# Tuning an antibody against a bacterial acyl-CoA thioesterase

The surface this antibody covers on its target, a bacterial acyl-CoA thioesterase, has two main parts. One is a short strand running into a loop with two positive charges. The other is a helix rich in acidic side chains, together with the tail that follows it.

Target sequence: MENIVERRIMWGDLDALGIVFYPRYYEWFDGCAHQFFEVIGISHDHLWKAHGIVFGLAETRCRYKRAGRYHQRIKIGTQLEDLRTKTLMLRHTVTRGDNGKTMVIGVEKRVCMDASDIHNLKMATIPEKVYQVLEDALVESTPIEP

The binder is an Fv, made of the variable domains of a heavy chain (HC) and a light chain (LC).

Starting design: VH: QVQLQESGPGLVAPSQSLSITCTVSGFSVSRYIWNWVRQPPGKGLEWLGMIDQDGDTGYNSALKSRLSISKDNSKSQVFLKMNSLHTDDTARYYCARFRLSGLDYWGQGTTVTVSS VL: DIVLTQSPASLSASVGETVTITCRASGNVDDYLAWYQQKQGKSPQLLVYYADNLADGVPSRFSGSGSGTQYSLKINSLQPDDFGSYYCQHNTINSGTFGGGTKLEIK

Modelled complex:
Amino acid sequence: MENIVERRIMWGDLDALGIVFYPRYYEWFDGCAHQFFEVIGISHDHLWKAHGIVFGLAETRCRYKRAGRYHQRIKIGTQLEDLRTKTLMLRHTVTRGDNGKTMVIGVEKRVCMDASDIHNLKMATIPEKVYQVLEDALVESTPIEP
Amino acid sequence: QVQLQESGPGLVAPSQSLSITCTVSGFSVSRYIWNWVRQPPGKGLEWLGMIDQDGDTGYNSALKSRLSISKDNSKSQVFLKMNSLHTDDTARYYCARFRLSGLDYWGQGTTVTVSS
Amino acid sequence: DIVLTQSPASLSASVGETVTITCRASGNVDDYLAWYQQKQGKSPQLLVYYADNLADGVPSRFSGSGSGTQYSLKINSLQPDDFGSYYCQHNTINSGTFGGGTKLEIK
């Protein structure tokens, strides 16, 4: 399963070099992650209220292949790349709308946290119903080869 | 093609330990949750335990004190160890993949006989 | 711990008949219930997961149903290849209790 968000690069997204200021990609990826969860039926609100959990951010990485420039239309595809009983990894692929070339690849690792006491967040096993939804959405990789 | 193949000792004396290896091909051992199940001759299936992607384990409460499940991701192997064997531990032992709350791939199983 | 009680323990039926096997849980299992077929001398094979989803390659004459504590496997128009043993299972990330099994024999 892949969720795609489109956006146009605007003046306020740029740094002094006229290319996308790199923290903008992180801001966009966070929004895309929330939209991904929403599309598969486990929005942030649902996770909190129904399951008492949040997926806290543990690690982020980006590889910048091509600069983003003013007025470019981009697509940000979000996929669940890895799923474990307590953690997950999302991949964000930014492509240029007109030619499909990859601009940025982002990866984020999230940890399931018991949020029943917001003053004492603890790592927790993903609740069964949530795990099943994520597992169904997981992009099945090519079978293991040597 | 996905294959799960169990190998074990065949015959073991009471009070000794059992070690079984599940060798996996076609899938990454590190990406899935693995279960162990046994079946005594002429009897039903009994769940033994599981190991998750990070190596955390859960066990059948009745057998927990005697069971140990581990894995080696680099060798594509999942391991079952059972201590203090009794004759009623004689069974066919299976490894299986957990997905979507079902065991969707099973090995052919290996028979272990506990006898003096 | 959840205990699963399957009924009947054994069942005789003819080819072409429709049979139903039931699985009763000692507590709510929230549809985390799977069904398996085991032919003599073979490994179990997944038939149904999450109460009513057919596993890949399973004929549509098999169906799962139920909720809460009561679940059923229905086999329409029995074929010769359907005879064997059937198991229900409450299967979650860290648990996997099986029912006692149902042996389906040709009449």
């Amino acid at each position: 399963m892949e969720n795609i968000v489109e956006r146009r690069i605007m003046w306020g997204d740029l740094d002094a070099l006229g290319i996308v200021f790199y923290p903008r990609y992180y801001e966009w990826f966070d929004g895309c992650a929330h939209q991904f969860f929403e599309v598969i039926g486990i929005s942030h609100d649902h996770l909190w209220k129904a399951h008492g959990i949040v997926f806290g951010l543990a690690e982020t990485r980006c590889r910048y292949k091509r600069a983003g420039r003013y007025h470019q239309r981009i697509k940000i595809g979000t996929q669940l790349e890895d799923l474990r009983t307590k953690t997950l990894m999302l991949r964000h692929t930014v492509t240029r709308g007109d030619n499909g070339k990859t601009m940025v690849i982002g990866v984020e690792k999230r940890v399931c946290m018991d949020a029943s006491d917001i003053h004492n967040l603890k790592m927790a096993t993903i609740p069964e119903k949530v795990y099943q939804v994520l597992e169904d959405a997981l992009v099945e990789s090519t079978p293991i080869e040597p | 093609q996905v294959q799960l193949q169990e190998s074990g000792p065949g015959l073991v004396a009471p009070s000794q330990s059992l070690s079984i290896t599940c060798t996996v091909s076609g899938f990454s051992v590190s990406r899935y949750i693995w279960n162990w199940v046994r079946q005594p001759p002429g009897k039903g299936l009994e769940w033994l335990g599981m190991i998750d992607q990070d190596g955390d384990t859960g066990y059948n409460s009745a057998l927990k004190s005697r069971l140990s499940i581990s894995k080696d991701n680099s060798k594509s192997q999942v391991f079952l160890k059972m201590n203090s064997l009794h004759t009623d531990d004689t069974a066919r032992y299976y490894c299986a993949r957990f997905r979507l709350s079902g065991l969707d791939y099973w090995g052919q199983g290996t028979t272990v006989t506990v006898s003096s | 711990d959840i205990v699963l009680t399957q009924s009947p323990a054994s069942l005789s039926a003819s080819v072409g008949e429709t049979v139903t096997i039931t699985c009763r849980a000692s507590g709510n299992v929230d549809d985390y219930l799977a069904w398996y077929q085991q032919k003599q001398g073979k490994s179990p094979q997944l038939l149904v997961y999450y109460a009513d989803n057919l596993a890949d390659g399973v004929p549509s004459r098999f169906s799962g149903s139920g909720s809460g504590t009561q679940y059923s496997l229905k086999i329409n128009s029995l074929q010769p290849d359907d005879f064997g043993s059937y198991y229900c299972q409450h299967n979650t990330i860290n648990s996997g209790t099986f029912g006692g099994g149902t042996k389906l024999e040709i009449k």

Numbering runs sequentially along each chain. Binder residues always carry an HC or LC label, and unlabelled residues belong to the target. Each mutant is built on the running best and compared with it. All structures and binding outcomes here are computed, not measured.

## 1. HC G26F/R97Y

HC G26F/R97Y probably impairs binding severely. In the starting design, HC Gly26 makes a backbone-to-backbone hydrogen bond with Ile144 in the target's tail, while HC Arg97 only grazes Glu140.

The mutant cannot be placed reliably on the target, so its contacts are unknown. Glycine allows backbone shapes that phenylalanine resists, which may matter here, but either substitution could be responsible. The starting design remains the running best.

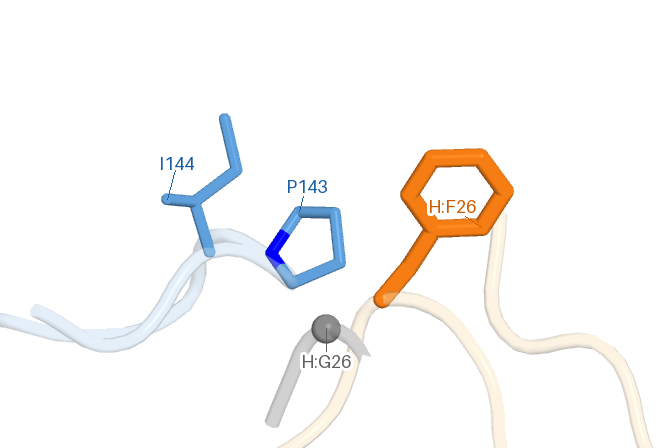
HC G26F near target Pro143 and Ile144, with the old side chain in gray, the new one in orange and target residues in blue. These views use one predicted model apiece and draw its polar contacts as dashes; the description keeps to bonds found in a majority of the models.

## 2. HC S28A/L100M

HC S28A/L100M, applied to this binder, yields predicted binding equivalent to the running best. Neither serine nor alanine at HC 28 keeps a lasting contact with the target. HC Met100 preserves the leucine's backbone hydrogen bond to Glu135 and its packing against Glu135 and Asp136. It also reaches Gln132, with no evident benefit, and neither substitution is kept.

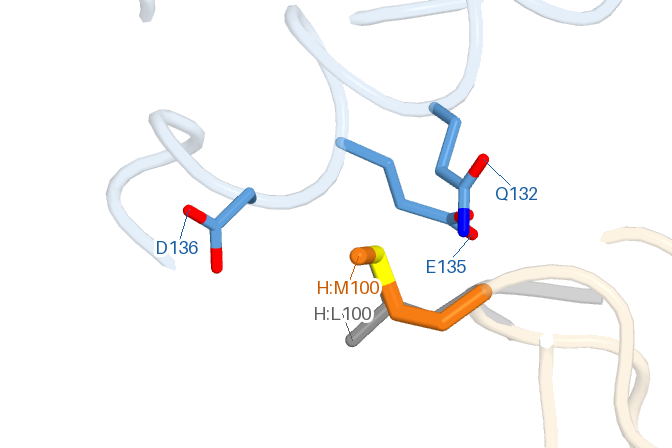
HC L100M beside target Gln132, Glu135 and Asp136.

## 3. LC Y32F/Y50L

The binder bearing LC Y32F/Y50L is predicted to outperform the running best. LC Tyr32 rests against Glu128 and hydrogen-bonds to the backbone of Lys129. Phenylalanine gives up that bond and packs against both residues, while LC Leu50 takes over the tyrosine's contact with Gln132.

LC Asp30 also gains a salt bridge with Lys129. Removing the hydroxyl at LC 32 may let the loop settle around that lysine, though the effects of the two substitutions cannot be separated. Both are carried forward.

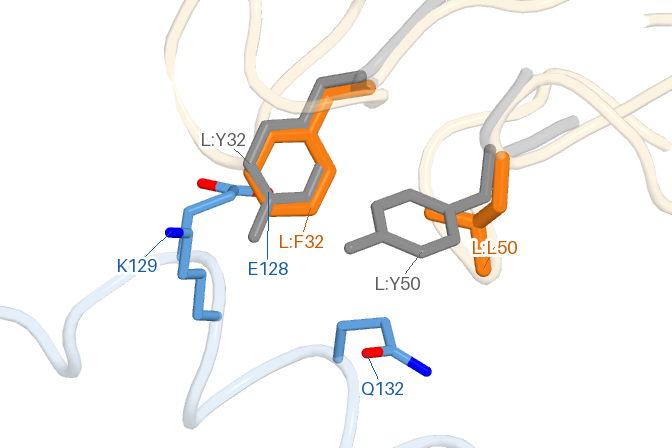
LC Y32F/Y50L with target Glu128, Lys129 and Gln132.

## 4. HC I33L/Q53L

Once HC I33L/Q53L is introduced, the Fv is expected to become a far weaker binder. Beforehand, HC Ile33 lies against Thr85 and Tyr131. HC Gln53 leans on Arg84 and hydrogen-bonds to Tyr131 and the backbones of Leu83 and Thr85, linking both parts of the site.

No dependable bound structure emerges for the mutant. A leucine side chain cannot make any of the glutamine's hydrogen bonds, a plausible cause, although the altered branching at HC 33 may contribute. The pair is dropped.

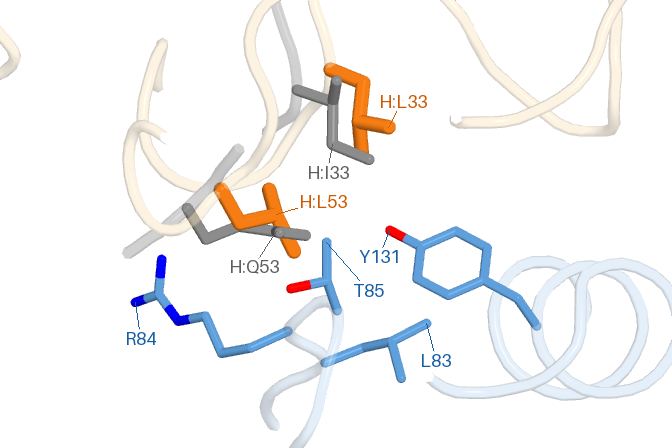
HC I33L/Q53L among target Leu83, Arg84, Thr85 and Tyr131.

## 5. HC Y32W/D52Y

What is modeled here is HC Y32W/D52Y, and it appears to impair binding greatly. HC Tyr32 only brushes Glu140, whereas tryptophan packs against Leu138 and Glu140. HC Tyr52 still touches Thr85 but loses the aspartate's hydrogen bond to it.

Although LC Asn94 gains a hydrogen bond to Glu128, HC Ile33 loses its packing against Thr85, HC Gln53 its bond to that residue's backbone, and HC Asp54 its salt bridge with Arg84. The added bulk may push the heavy chain off the target loop. Neither substitution is kept.

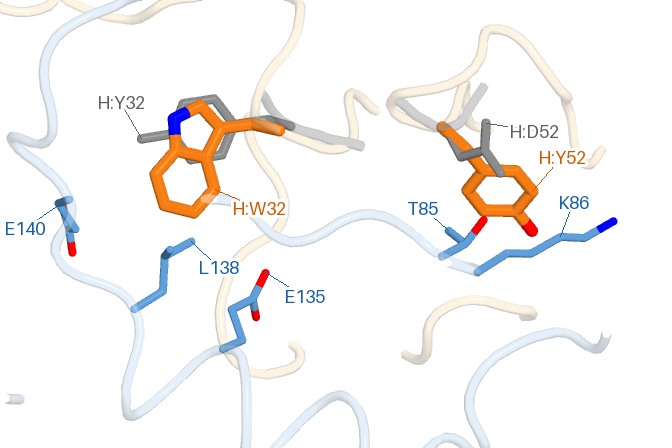
HC Y32W/D52Y with target Thr85, Lys86, Glu135, Leu138 and Glu140.

## 6. HC S30W/LC I93R

HC S30W/LC I93R probably impairs binding in the model. HC 30 stays at the fringe near Arg84 with either side chain. LC Ile93 is more central, packing against Thr85, Thr125, Glu128 and Tyr131. Arginine keeps the last two contacts and a backbone bond to Glu128, adding a salt bridge to Glu128 and a hydrogen bond to the Ile126 backbone.

However, Thr85 loses contacts with LC 93 and with HC Ile33, HC Asp52 and HC Gln53. That loosening may outweigh the new bonds, and the mutant is set aside.

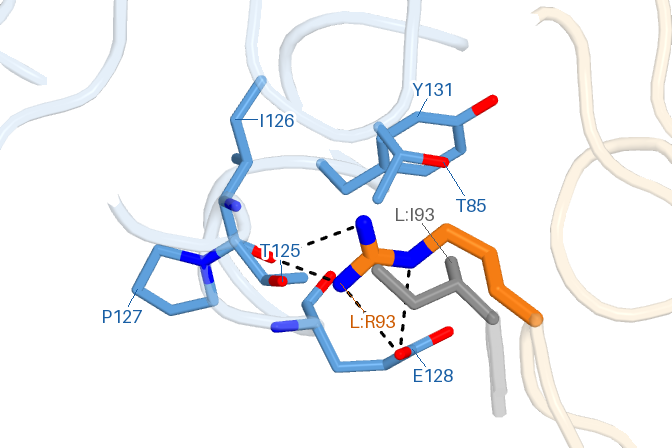
LC I93R with target Thr85, Thr125, Ile126, Glu128 and Tyr131.

## 7. HC F98R/LC D52S

HC F98R/LC D52S, applied to the running best, yields what is predicted to be a tighter binder. HC Phe98 merely skims Glu128, Tyr131 and Glu135, but arginine forms salt bridges with both glutamates. A long, positive side chain suits this acidic face of the helix.

LC 52 has no persistent target contact before or after. The arginine is therefore the likelier cause, though removing a negative charge could also help. Both substitutions are carried forward.

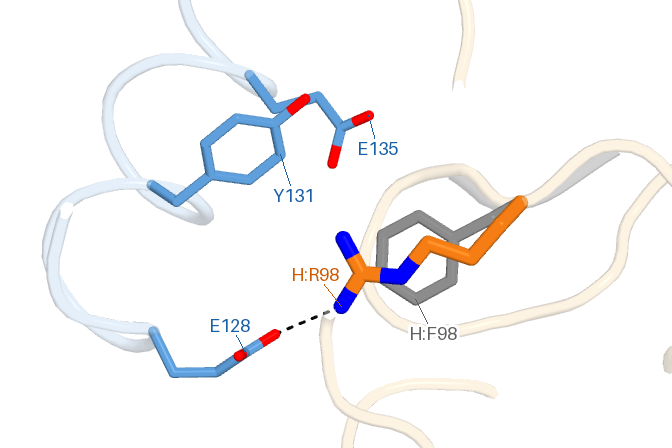
HC F98R beside target Glu128, Tyr131 and Glu135.

## 8. HC L100S/LC S52T

The binder bearing HC L100S/LC S52T is computed to perform like the running best. HC Ser100 gives up packing against Glu135 and Asp136, keeps the backbone bond to Glu135 and adds a hydrogen bond to Gln132. HC Arg99 gains a salt bridge with Glu135, while LC 52 remains out of steady contact. Polar contacts may offset the lost packing, and the running best is unchanged.

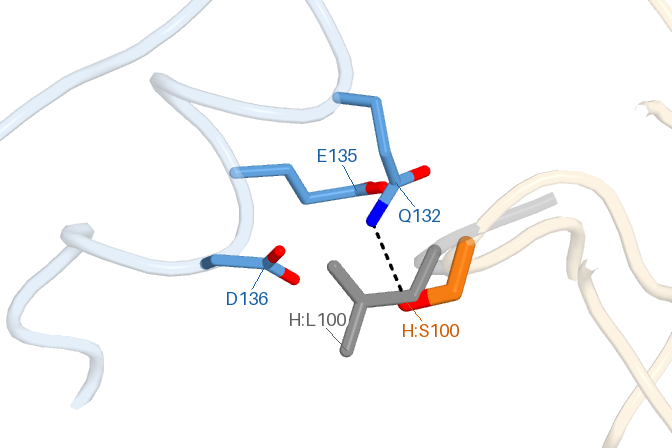
HC L100S with target Gln132, Glu135 and Asp136.

## 9. HC R31Q/D54Y

Once HC R31Q/D54Y is introduced, predicted binding becomes much weaker. HC Arg31 hydrogen-bonds to the Glu81 backbone, whereas glutamine hardly reaches Asp82 and Leu83. HC Tyr54 exchanges the aspartate's salt bridge with Arg84 for packing against Arg84, Lys86 and Thr87, plus a hydrogen bond to Thr87.

Both substitutions remove a charge facing a charged stretch of the target, and the extra packing seems a poor replacement. The pair is discarded.

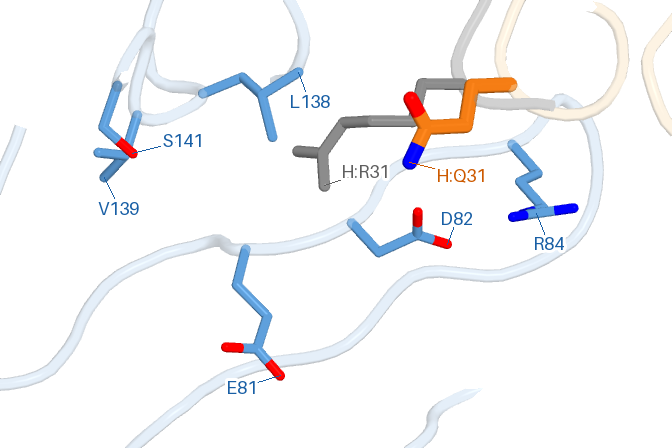
HC R31Q near target Glu81, Asp82, Arg84, Leu138, Val139 and Ser141.

## 10. HC R99Y/LC T92Y

The mutant modeled in this case is HC R99Y/LC T92Y, and it appears to weaken binding. HC Arg99 packs against Glu135, bonds to its backbone and forms a salt bridge with Glu140. Tyrosine retains only the packing. LC 92 contacts Glu128 with either side chain.

Elsewhere, HC Ser101 gains a hydrogen bond to Gln132 and HC Ile33 parts from Thr85. The arginine's lost polar contacts are a reasonable suspect, but that substitution is not tested alone. Neither is kept.

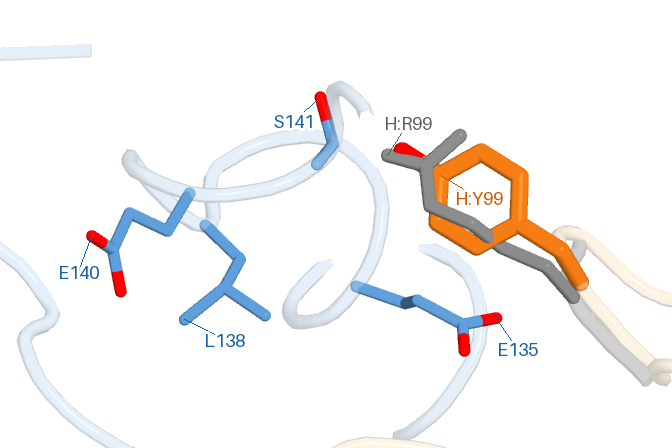
HC R99Y with target Glu135, Leu138, Glu140 and Ser141.

## 11. HC R97F/R99K

HC R97F/R99K probably lowers the modeled affinity. HC Phe97 loses the arginine's glancing contact with Glu140. HC Lys99 preserves the salt bridge with Glu140 but neither packs against Glu135 nor bonds to its backbone.

The neighbors rearrange too. HC Ser101 gains bonds to Glu135 and HC Arg98 meets Tyr131, while HC Leu100 loses its backbone bond to Glu135 and LC Ile93 its packing against Glu128. Charge alone may be insufficient at HC 99, or HC Arg97 may support the loop's shape. The running best stands.

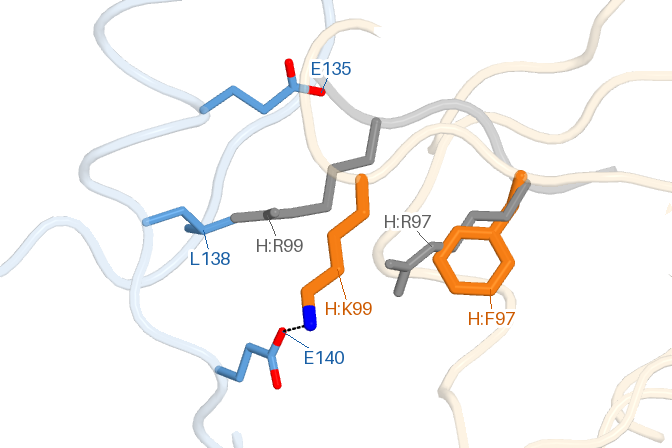
HC R97F/R99K near target Glu135, Leu138 and Glu140.

## 12. HC L100S/LC D30E

Applying HC L100S/LC D30E yields a binder expected to match the running best. HC Ser100 again sheds the leucine's packing while keeping the backbone bond to Glu135, although HC Arg99 loses its bond to that residue's backbone. LC Glu30 reproduces the aspartate's packing and salt bridge with Lys129, suggesting that either acid fits. Neither substitution is adopted.

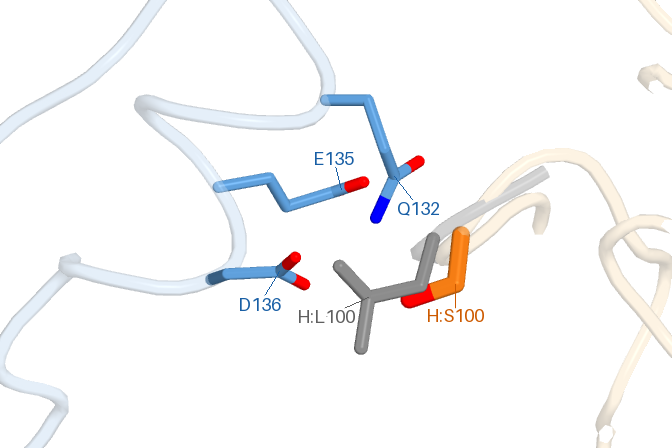
HC L100S alongside target Gln132, Glu135 and Asp136.

## 13. LC L50Y/T92F

The binder bearing LC L50Y/T92F outperforms the running best in the prediction. LC 50 returns to its original tyrosine, still against Gln132, and LC Phe92 replaces threonine against Glu128.

The new contacts arise nearby: Gln132 gains hydrogen bonds with HC Ser101 and the HC Leu100 backbone, plus packing from LC Phe32. HC Ile33 loses Thr85, and HC Arg99 its bond to the Glu135 backbone. The two rings may together seat the Fv more snugly on the helix. Both are carried forward.

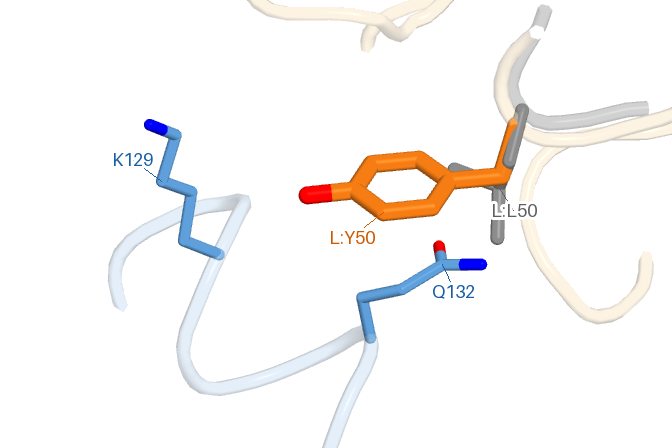
LC L50Y beside target Lys129 and Gln132.

## 14. HC D56Y/LC N94T

Once HC D56Y/LC N94T is introduced, predicted binding becomes neither tighter nor weaker. HC Tyr56 packs against Lys86 in place of the aspartate's salt bridge, and LC 94 only grazes Glu128 either way. A ring lying along the lysine may compensate for the lost charge pair. The running best is retained.

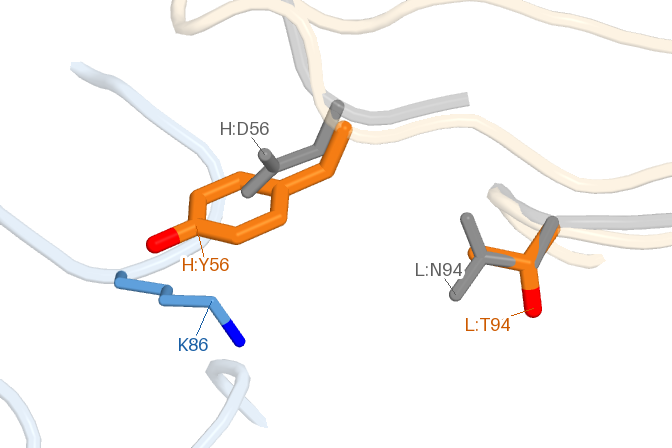
HC D56Y/LC N94T with target Lys86.

## The resulting design

The best design overall is mutant 13, which differs from the start by HC F98R and LC Y32F/D52S/T92F. It is predicted to bind far better than the starting design, and its interface is modeled with confidence.

Final sequence: VH: QVQLQESGPGLVAPSQSLSITCTVSGFSVSRYIWNWVRQPPGKGLEWLGMIDQDGDTGYNSALKSRLSISKDNSKSQVFLKMNSLHTDDTARYYCARRRLSGLDYWGQGTTVTVSS VL: DIVLTQSPASLSASVGETVTITCRASGNVDDFLAWYQQKQGKSPQLLVYYASNLADGVPSRFSGSGSGTQYSLKINSLQPDDFGSYYCQHNFINSGTFGGGTKLEIK

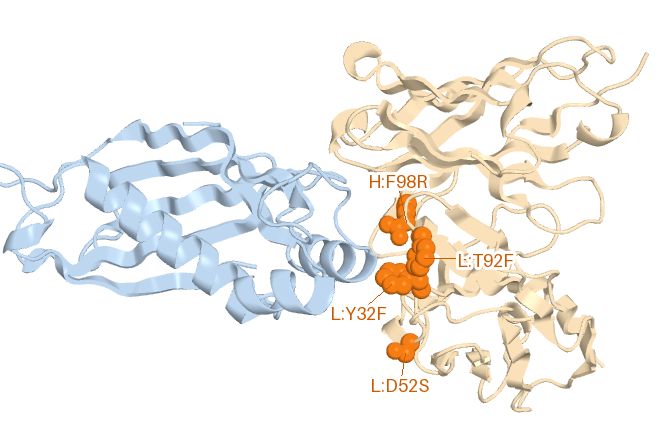
The whole final complex, with the target in pale blue, the binder in pale orange and side chains that differ from the start as orange spheres.

## What this target wants from a binder

At the strand and loop, the predictions favor precise polar partners: HC Asp52 for Thr85, HC Gln53 for the target backbone and Tyr131, HC Asp54 for Arg84, and HC Arg31 for Glu81 and Asp82. Against Lys86, HC 56 accepts aspartate or tyrosine.

Along the acidic helix and tail, they favor arginine at HC 98 and HC 99, although the HC Arg98 salt bridges are not among the final model's main contacts. HC 100 tolerates leucine, methionine or serine, perhaps because its hydrogen bond comes from the backbone. The light chain does best with aromatic rings at LC 32, LC 50 and LC 92 around Glu128, Lys129 and Gln132, isoleucine at LC 93, and an acid at LC 30 facing Lys129.

Because substitutions come in pairs, blame for any single one is tentative. Still, the predictions argue against bulky or nonpolar replacements at HC 52 to 54, a long charged side chain at LC 93, and giving up HC Gly26 or the arginines at HC 31, HC 97 and HC 99.